Client: The target is a DUF4248 domain-containing protein from Parabacteroides: MEQKAFVIRAYGVGELAGLYNPHLSHRGAVMQLRRWINHHGILKEKLAALGYHPGIRCFTPKQVACIVEHLGEP

The starting binder is a nanobody, numbered sequentially rather than by an antibody scheme: QVQLVETGGGLVQAGGSLRLSCAASGNISSSAVMGWYRQAPGKQRELVAAIKNPLLITYADSVQGRFTISRDNAKNAVYLQMNSLTPEDTAVYFCNAIERDWSPYPKQYSYWGQGTQVTVSS

Structure prediction before any mutation:
């Protein structure tokens, strides 16, 4: 099985969450991704500096790159 | 082909513990999400726990605090430590792995074990 690089682009919050948590419902995946962001240690602060807050609907490419840097690709 | 084999199921008294193991034959990427589902008679298969790495672990609410998932990439194995078992935990437990391929488009590949029976008696 061959894996190519994950594409850094804008993603819907539910879209990216589903990629990280393919086992969960849409709502469950979003909640789990938020928990991971909050508990990482520094990721929440770095994302906030890039405009993140829990009410956003989409991650910008810079926010996606930041998430991937700290959590790894989905 | 990847094959997943579960071991460690059995009969246990309520309040007891079991440890499930799942070994993969073949190559599974260290980036895969591995996990456990369970299915009781007459119910839908439900997620129990999933792990990609130690930072990215998910538990079902019903098992949070009682079950612990862990992974050994060198052995291509995933484990489920089940403590404080109750009769409601009785089910067939299935190992699962999901791998991704991003090119040219996102694809995901799912692998399932045959399942191992866990029975918790009161």

Where do they meet?

Consultant: The site includes the target's N-terminal stretch, L19 through L24, helical W36, and the tail from L71 to P74. The binder's CDR2 lies against target Y20, W36 and the tail, while CDR3 reaches L19, P22 and the N-terminal stretch. All structures and outcomes here are computed, not measured.

Client: In the first round, how would K52V+I57L+Y109E fare against the starting design?

Consultant: Likely worse. Binder K52 in CDR2 hydrogen-bonds to the backbone of target E73 and P74, which valine's side chain cannot do. Binder I57 bonds through its backbone to target W36, and Y109 in CDR3 has no steady contact. The variant cannot be placed reliably, and no single swap can be blamed.

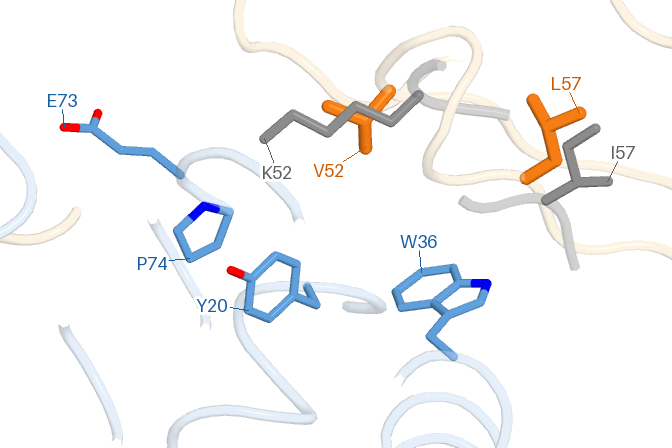
K52V and I57L near target Y20, W36, E73 and P74, with old side chains gray, new ones orange and target residues blue. Only one of the repeated predictions is pictured each time, with dashes for its possible hydrogen bonds; the text goes by what most predictions agree on, which may be fewer bonds.

Client: What do the predictions say about K52N?

Consultant: The design is expected to do better. The asparagine leaves the target's tail and hydrogen-bonds to the backbone of target Y20, so a short polar side chain seems to suit this spot. Binder V33 gains packing on target P22, T58 bonds to target Q32, and R100 trades packing on target L19 for a bond to the P74 backbone. This becomes the current lead.

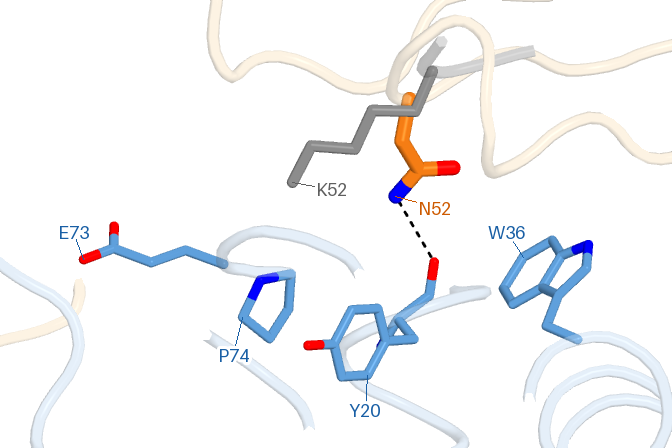
K52N with target Y20, W36, E73 and P74.

Client: How does D101R alter the interaction?

Consultant: The predicted interaction is greatly diminished. Binder D101 in CDR3 only grazes target E2, Q3 and K4, yet with arginine no dependable pose emerges. Reversing the charge near K4 might matter, but such light contacts don't explain the size of the drop.

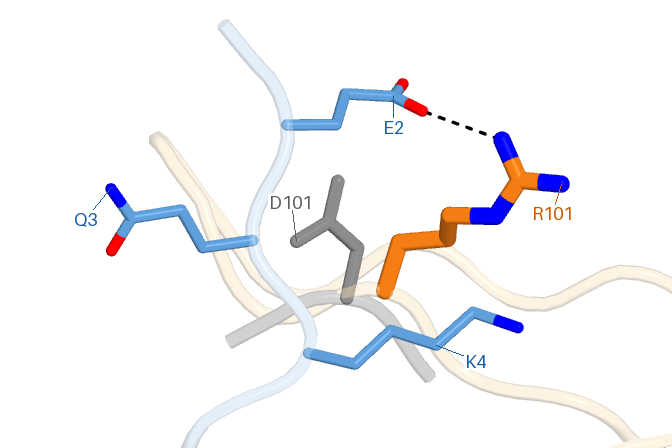
D101R beside target E2, Q3 and K4.

Client: Would N52K+L56A+P106L be expected to loosen or tighten the binder's hold?

Consultant: The modelled hold loosens. Lysine returns to the target's tail and gives up the Y20 bond. In CDR2, L56 packs against target Y20, W36 and L71, whereas alanine reaches only W36. Either residue at CDR3 position 106 rests on target L19, and binder W102 loses target P74. Undoing the asparagine and trimming the hydrophobic contact are both plausible costs.

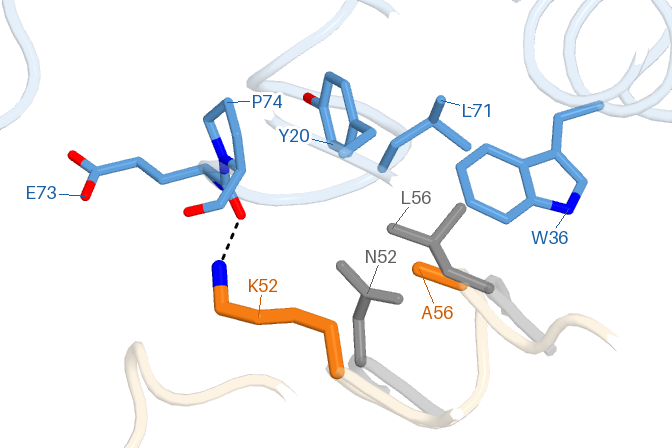
L56A and N52K with target Y20, W36, L71, E73 and P74.

Client: Is S31R+L56I+S103E a help, a hindrance or neither?

Consultant: A large hindrance in the prediction, with no trustworthy pose. Binder S31 in CDR1 and S103 in CDR3 only brush target P74 and K4, respectively, and both become larger and charged. Isoleucine branches closer to the backbone than L56 and may fit poorly against target Y20, W36 and L71, but the effects can't be separated.

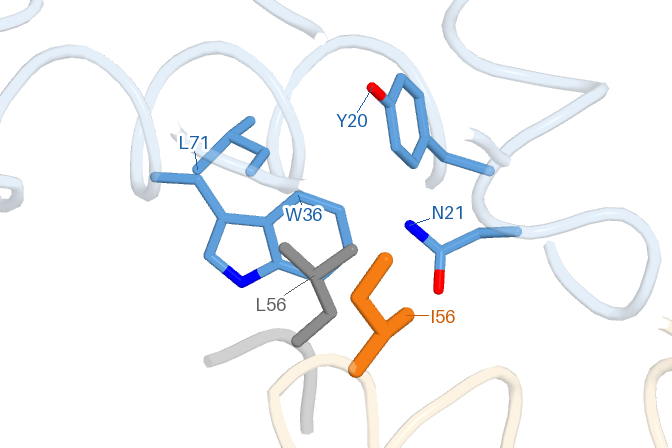
L56I with target Y20, N21, W36 and L71.

Client: Is L55G+E99Q+D101R predicted to gain or lose affinity?

Consultant: It gains predicted affinity, and all three swaps enter the current lead. None of the new residues touches the target steadily. Instead, binder N53 shifts its hydrogen bonding from the backbone of target L71 to that of E73 and P74, and packs on P74, which binder W102 releases. Glycine at 55 may let CDR2 settle differently, though no swap is isolated. D101R does badly alone, so its effect evidently depends on its companions.

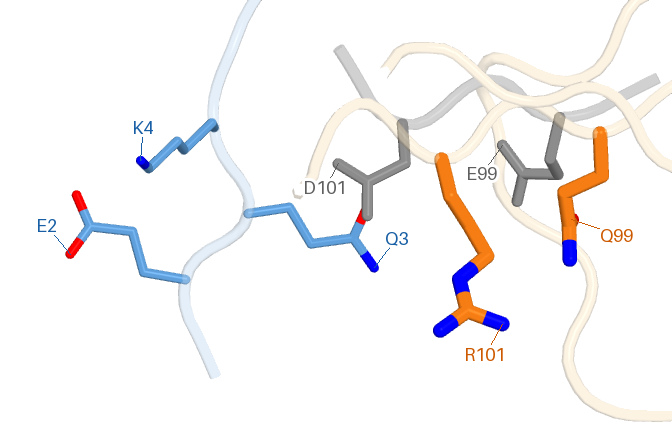
D101R and E99Q with target E2, Q3 and K4.

Client: How would P54L fare against the current lead?

Consultant: Likely far worse. Binder P54 in CDR2 nestles against target Y20 and the whole tail from L71 to P74. Leucine is hydrophobic too, but yields no reliable pose. Proline's compact ring probably both fits the space and fixes the loop's shape.

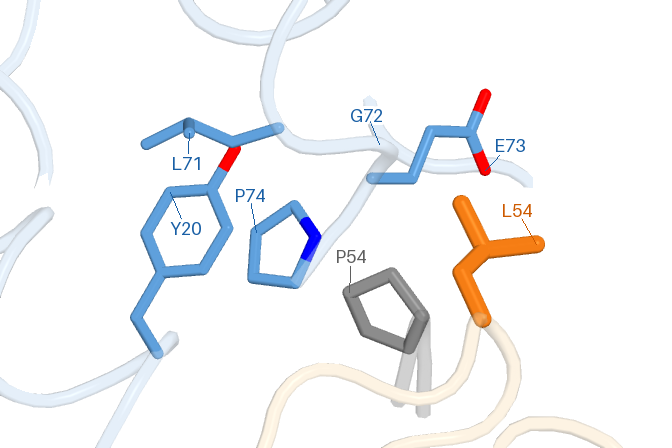
P54L with target Y20 and L71 through P74.

Client: Would P54D be better or worse?

Consultant: Much worse, as modelled, again without a credible pose. Aspartate would remove the ring and put a negative charge against target Y20 and L71, close to acidic E73. With leucine also faring badly, charge is unlikely to be the whole story.

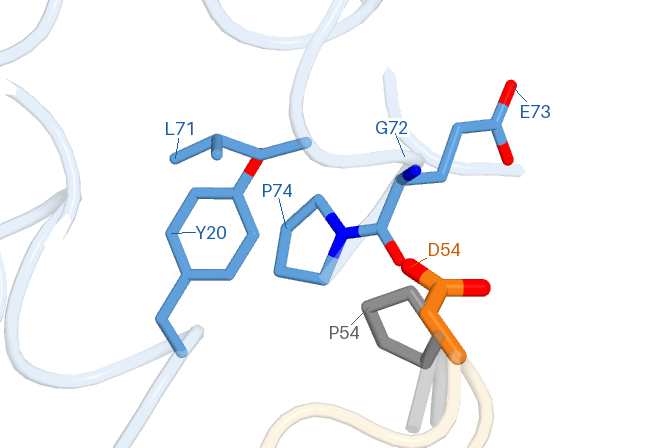
P54D laid onto the earlier design's pose, with target Y20 and L71 through P74.

Client: What does R100G do to the interaction?

Consultant: It diminishes it, in the prediction. Binder R100 in CDR3 packs on target L19 and hydrogen-bonds to its backbone, while glycine merely skims target E2. Binder Y37 and N96 also lose their bonds to target H23, and T58 its bond to N21. A new bond from binder R101 to the target's P74 backbone apparently doesn't compensate.

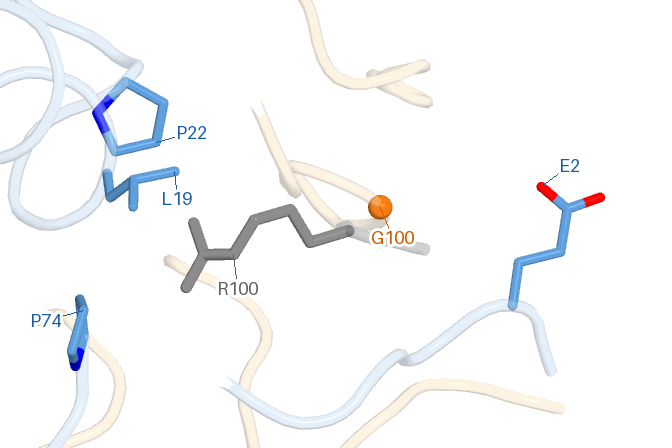
R100G with target E2, L19, P22 and P74.

Client: Would V33W tighten or loosen the predicted hold?

Consultant: It is expected to loosen it greatly. Binder V33 in CDR1 sits against target P22 and H23, and with tryptophan the complex has no convincing arrangement. I infer that there is too little room for the large ring.

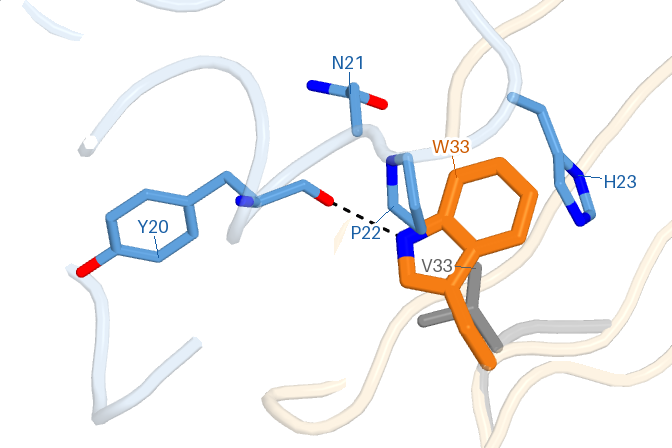
V33W with target Y20, N21, P22 and H23.

Client: What is your verdict on R100P?

Consultant: A predicted hindrance. Proline makes no lasting target contact, and the same bonds to target H23 and N21 disappear as with glycine. Since a flexible and a rigid replacement both fall short, the likely cause is losing arginine's reach to target L19.

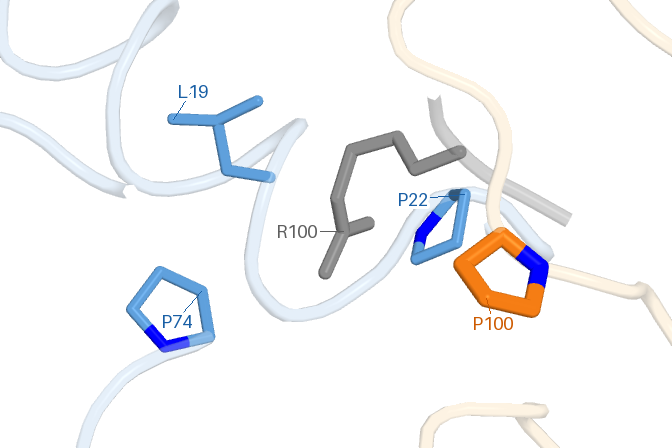
R100P with target L19, P22 and P74.

Client: Does S103Q lose or gain computed affinity?

Consultant: Neither, as predicted affinity is about the same. Binder S103 packs on target K4, while the longer glutamine lightly touches E2, Q3 and K4. This edge seems to accept either neutral polar residue, and the current lead keeps serine.

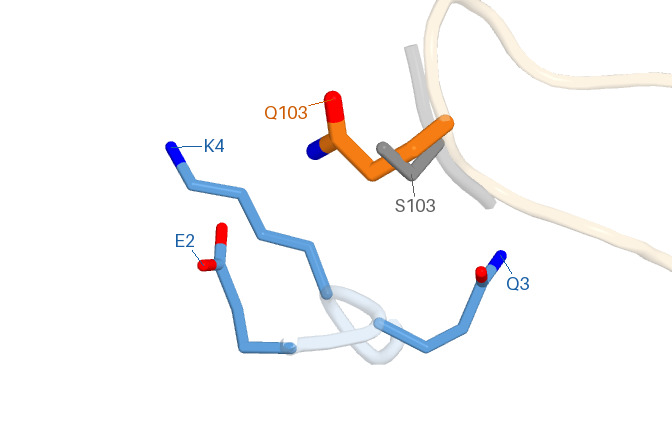
S103Q beside target E2, Q3 and K4.

Client: How would G35D+L56S+T58R compare with the current lead?

Consultant: Likely far worse, with no reliable placement. Aspartate adds bulk and charge in CDR1, where binder G35 just meets target H23. Serine removes L56's hydrophobic packing on target Y20, W36 and L71. Arginine replaces the small T58, which bonds to target N21 and leans on L24. Any of these could be responsible.

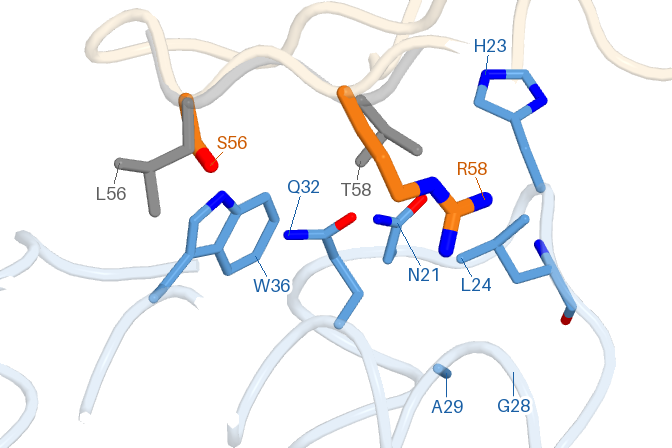
T58R and L56S laid onto the earlier design's pose, with target N21, H23, L24, Q32 and W36.

Client: Would P106L by itself be worse or better?

Consultant: Better, by prediction, and it joins the current lead. Binder P106 has no steady contact at this stage, and leucine only grazes target L19. However, binder W102 gains packing on target Q3 and S103 bonds to E2, although binder Y37 loses its bond to H23. Removing proline may let CDR3 settle against the target's N-terminus. The swap's earlier appearance, in a different background with two others, did not reveal this benefit.

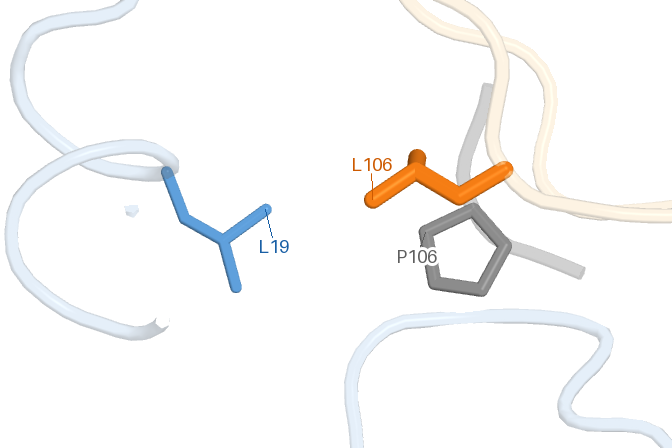
P106L beside target L19.

Client: How does P54V change the interaction?

Consultant: The modelled interaction is sharply diminished. Valine keeps target Y20 and G72 but loses L71, E73 and P74. Binder N53 loses its bond to P74, and the new CDR3 contacts with target Q3 and E2 vanish. Even a residue near proline's size falls short, which points to the ring itself.

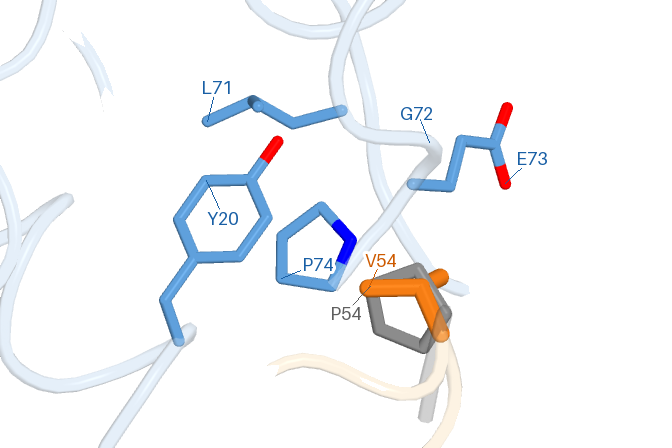
P54V with target Y20 and L71 through P74.

Client: Would N52V loosen or tighten the modelled hold?

Consultant: It is predicted to loosen it severely, leaving no dependable pose. Valine cannot replace asparagine's hydrogen bond to the target's Y20 backbone. Both lysine and asparagine find backbone partners from here, so the position appears to need a hydrogen-bond donor.

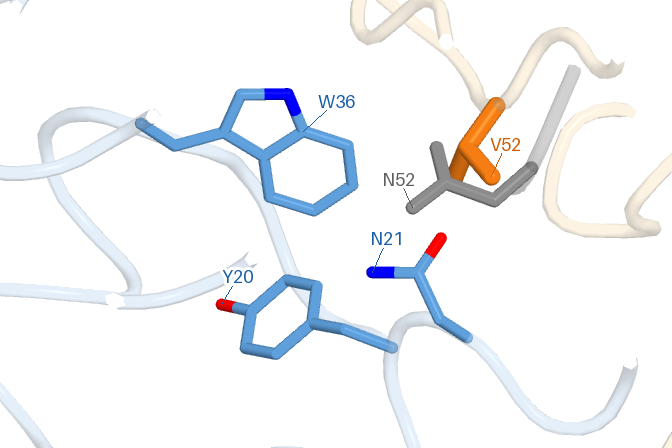
N52V with target Y20, N21 and W36.

Client: Does W102N help, hinder or do neither?

Consultant: It is predicted to hinder. Binder W102 in CDR3 spreads across target Q3, K4, A5, F6 and L19. Asparagine bonds to the backbone of target E2 and K4 and packs on E2 and Q3, but leaves the hydrophobic residues, and binder S103 loses its E2 bond. The new polar contacts seem a poor trade for a broad aromatic surface.

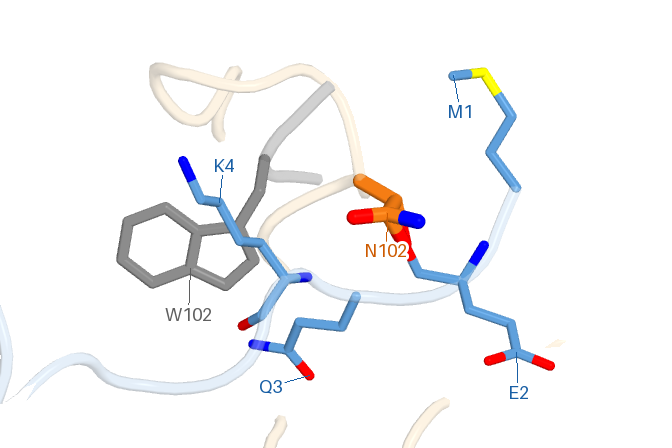
W102N with target M1 through K4, the old binder laid onto the new pose.

Client: Which design is best overall?

Consultant: The one carrying K52N+L55G+E99Q+D101R+P106L, predicted to bind far better than the start, with a confidently modelled interface: QVQLVETGGGLVQAGGSLRLSCAASGNISSSAVMGWYRQAPGKQRELVAAINNPGLITYADSVQGRFTISRDNAKNAVYLQMNSLTPEDTAVYFCNAIQRRWSPYLKQYSYWGQGTQVTVSS

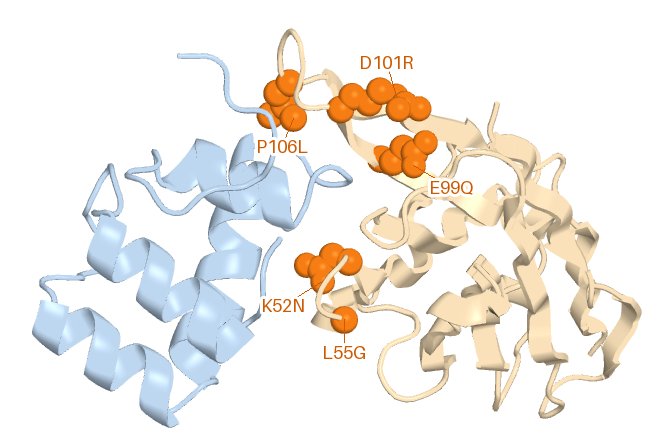
The final complex, with the target pale blue, the binder pale orange and side chains that differ from the start as orange spheres.

Client: So what does this target want from a binder?

Consultant: The predictions favor a CDR2 fitted to target Y20 and the tail: asparagine at 52 to bond with the Y20 backbone, N53 bonding to the tail, and proline at 54. Leucine at 56 covers target Y20, W36 and L71, though it is never changed alone. In CDR3 they favor arginine at 100 for the target's L19 backbone, tryptophan at 102 for the patch around F6, and leucine over proline at 106. A small hydrophobic residue at 33 suits target P22 and H23, while 103 accepts serine or glutamine.

They argue against valine at 52, bulk at 33, replacing P54, and shrinking R100 or W102. Arginine at 101 is favored only in the company of L55G and E99Q, so even lightly touching positions need judging in context.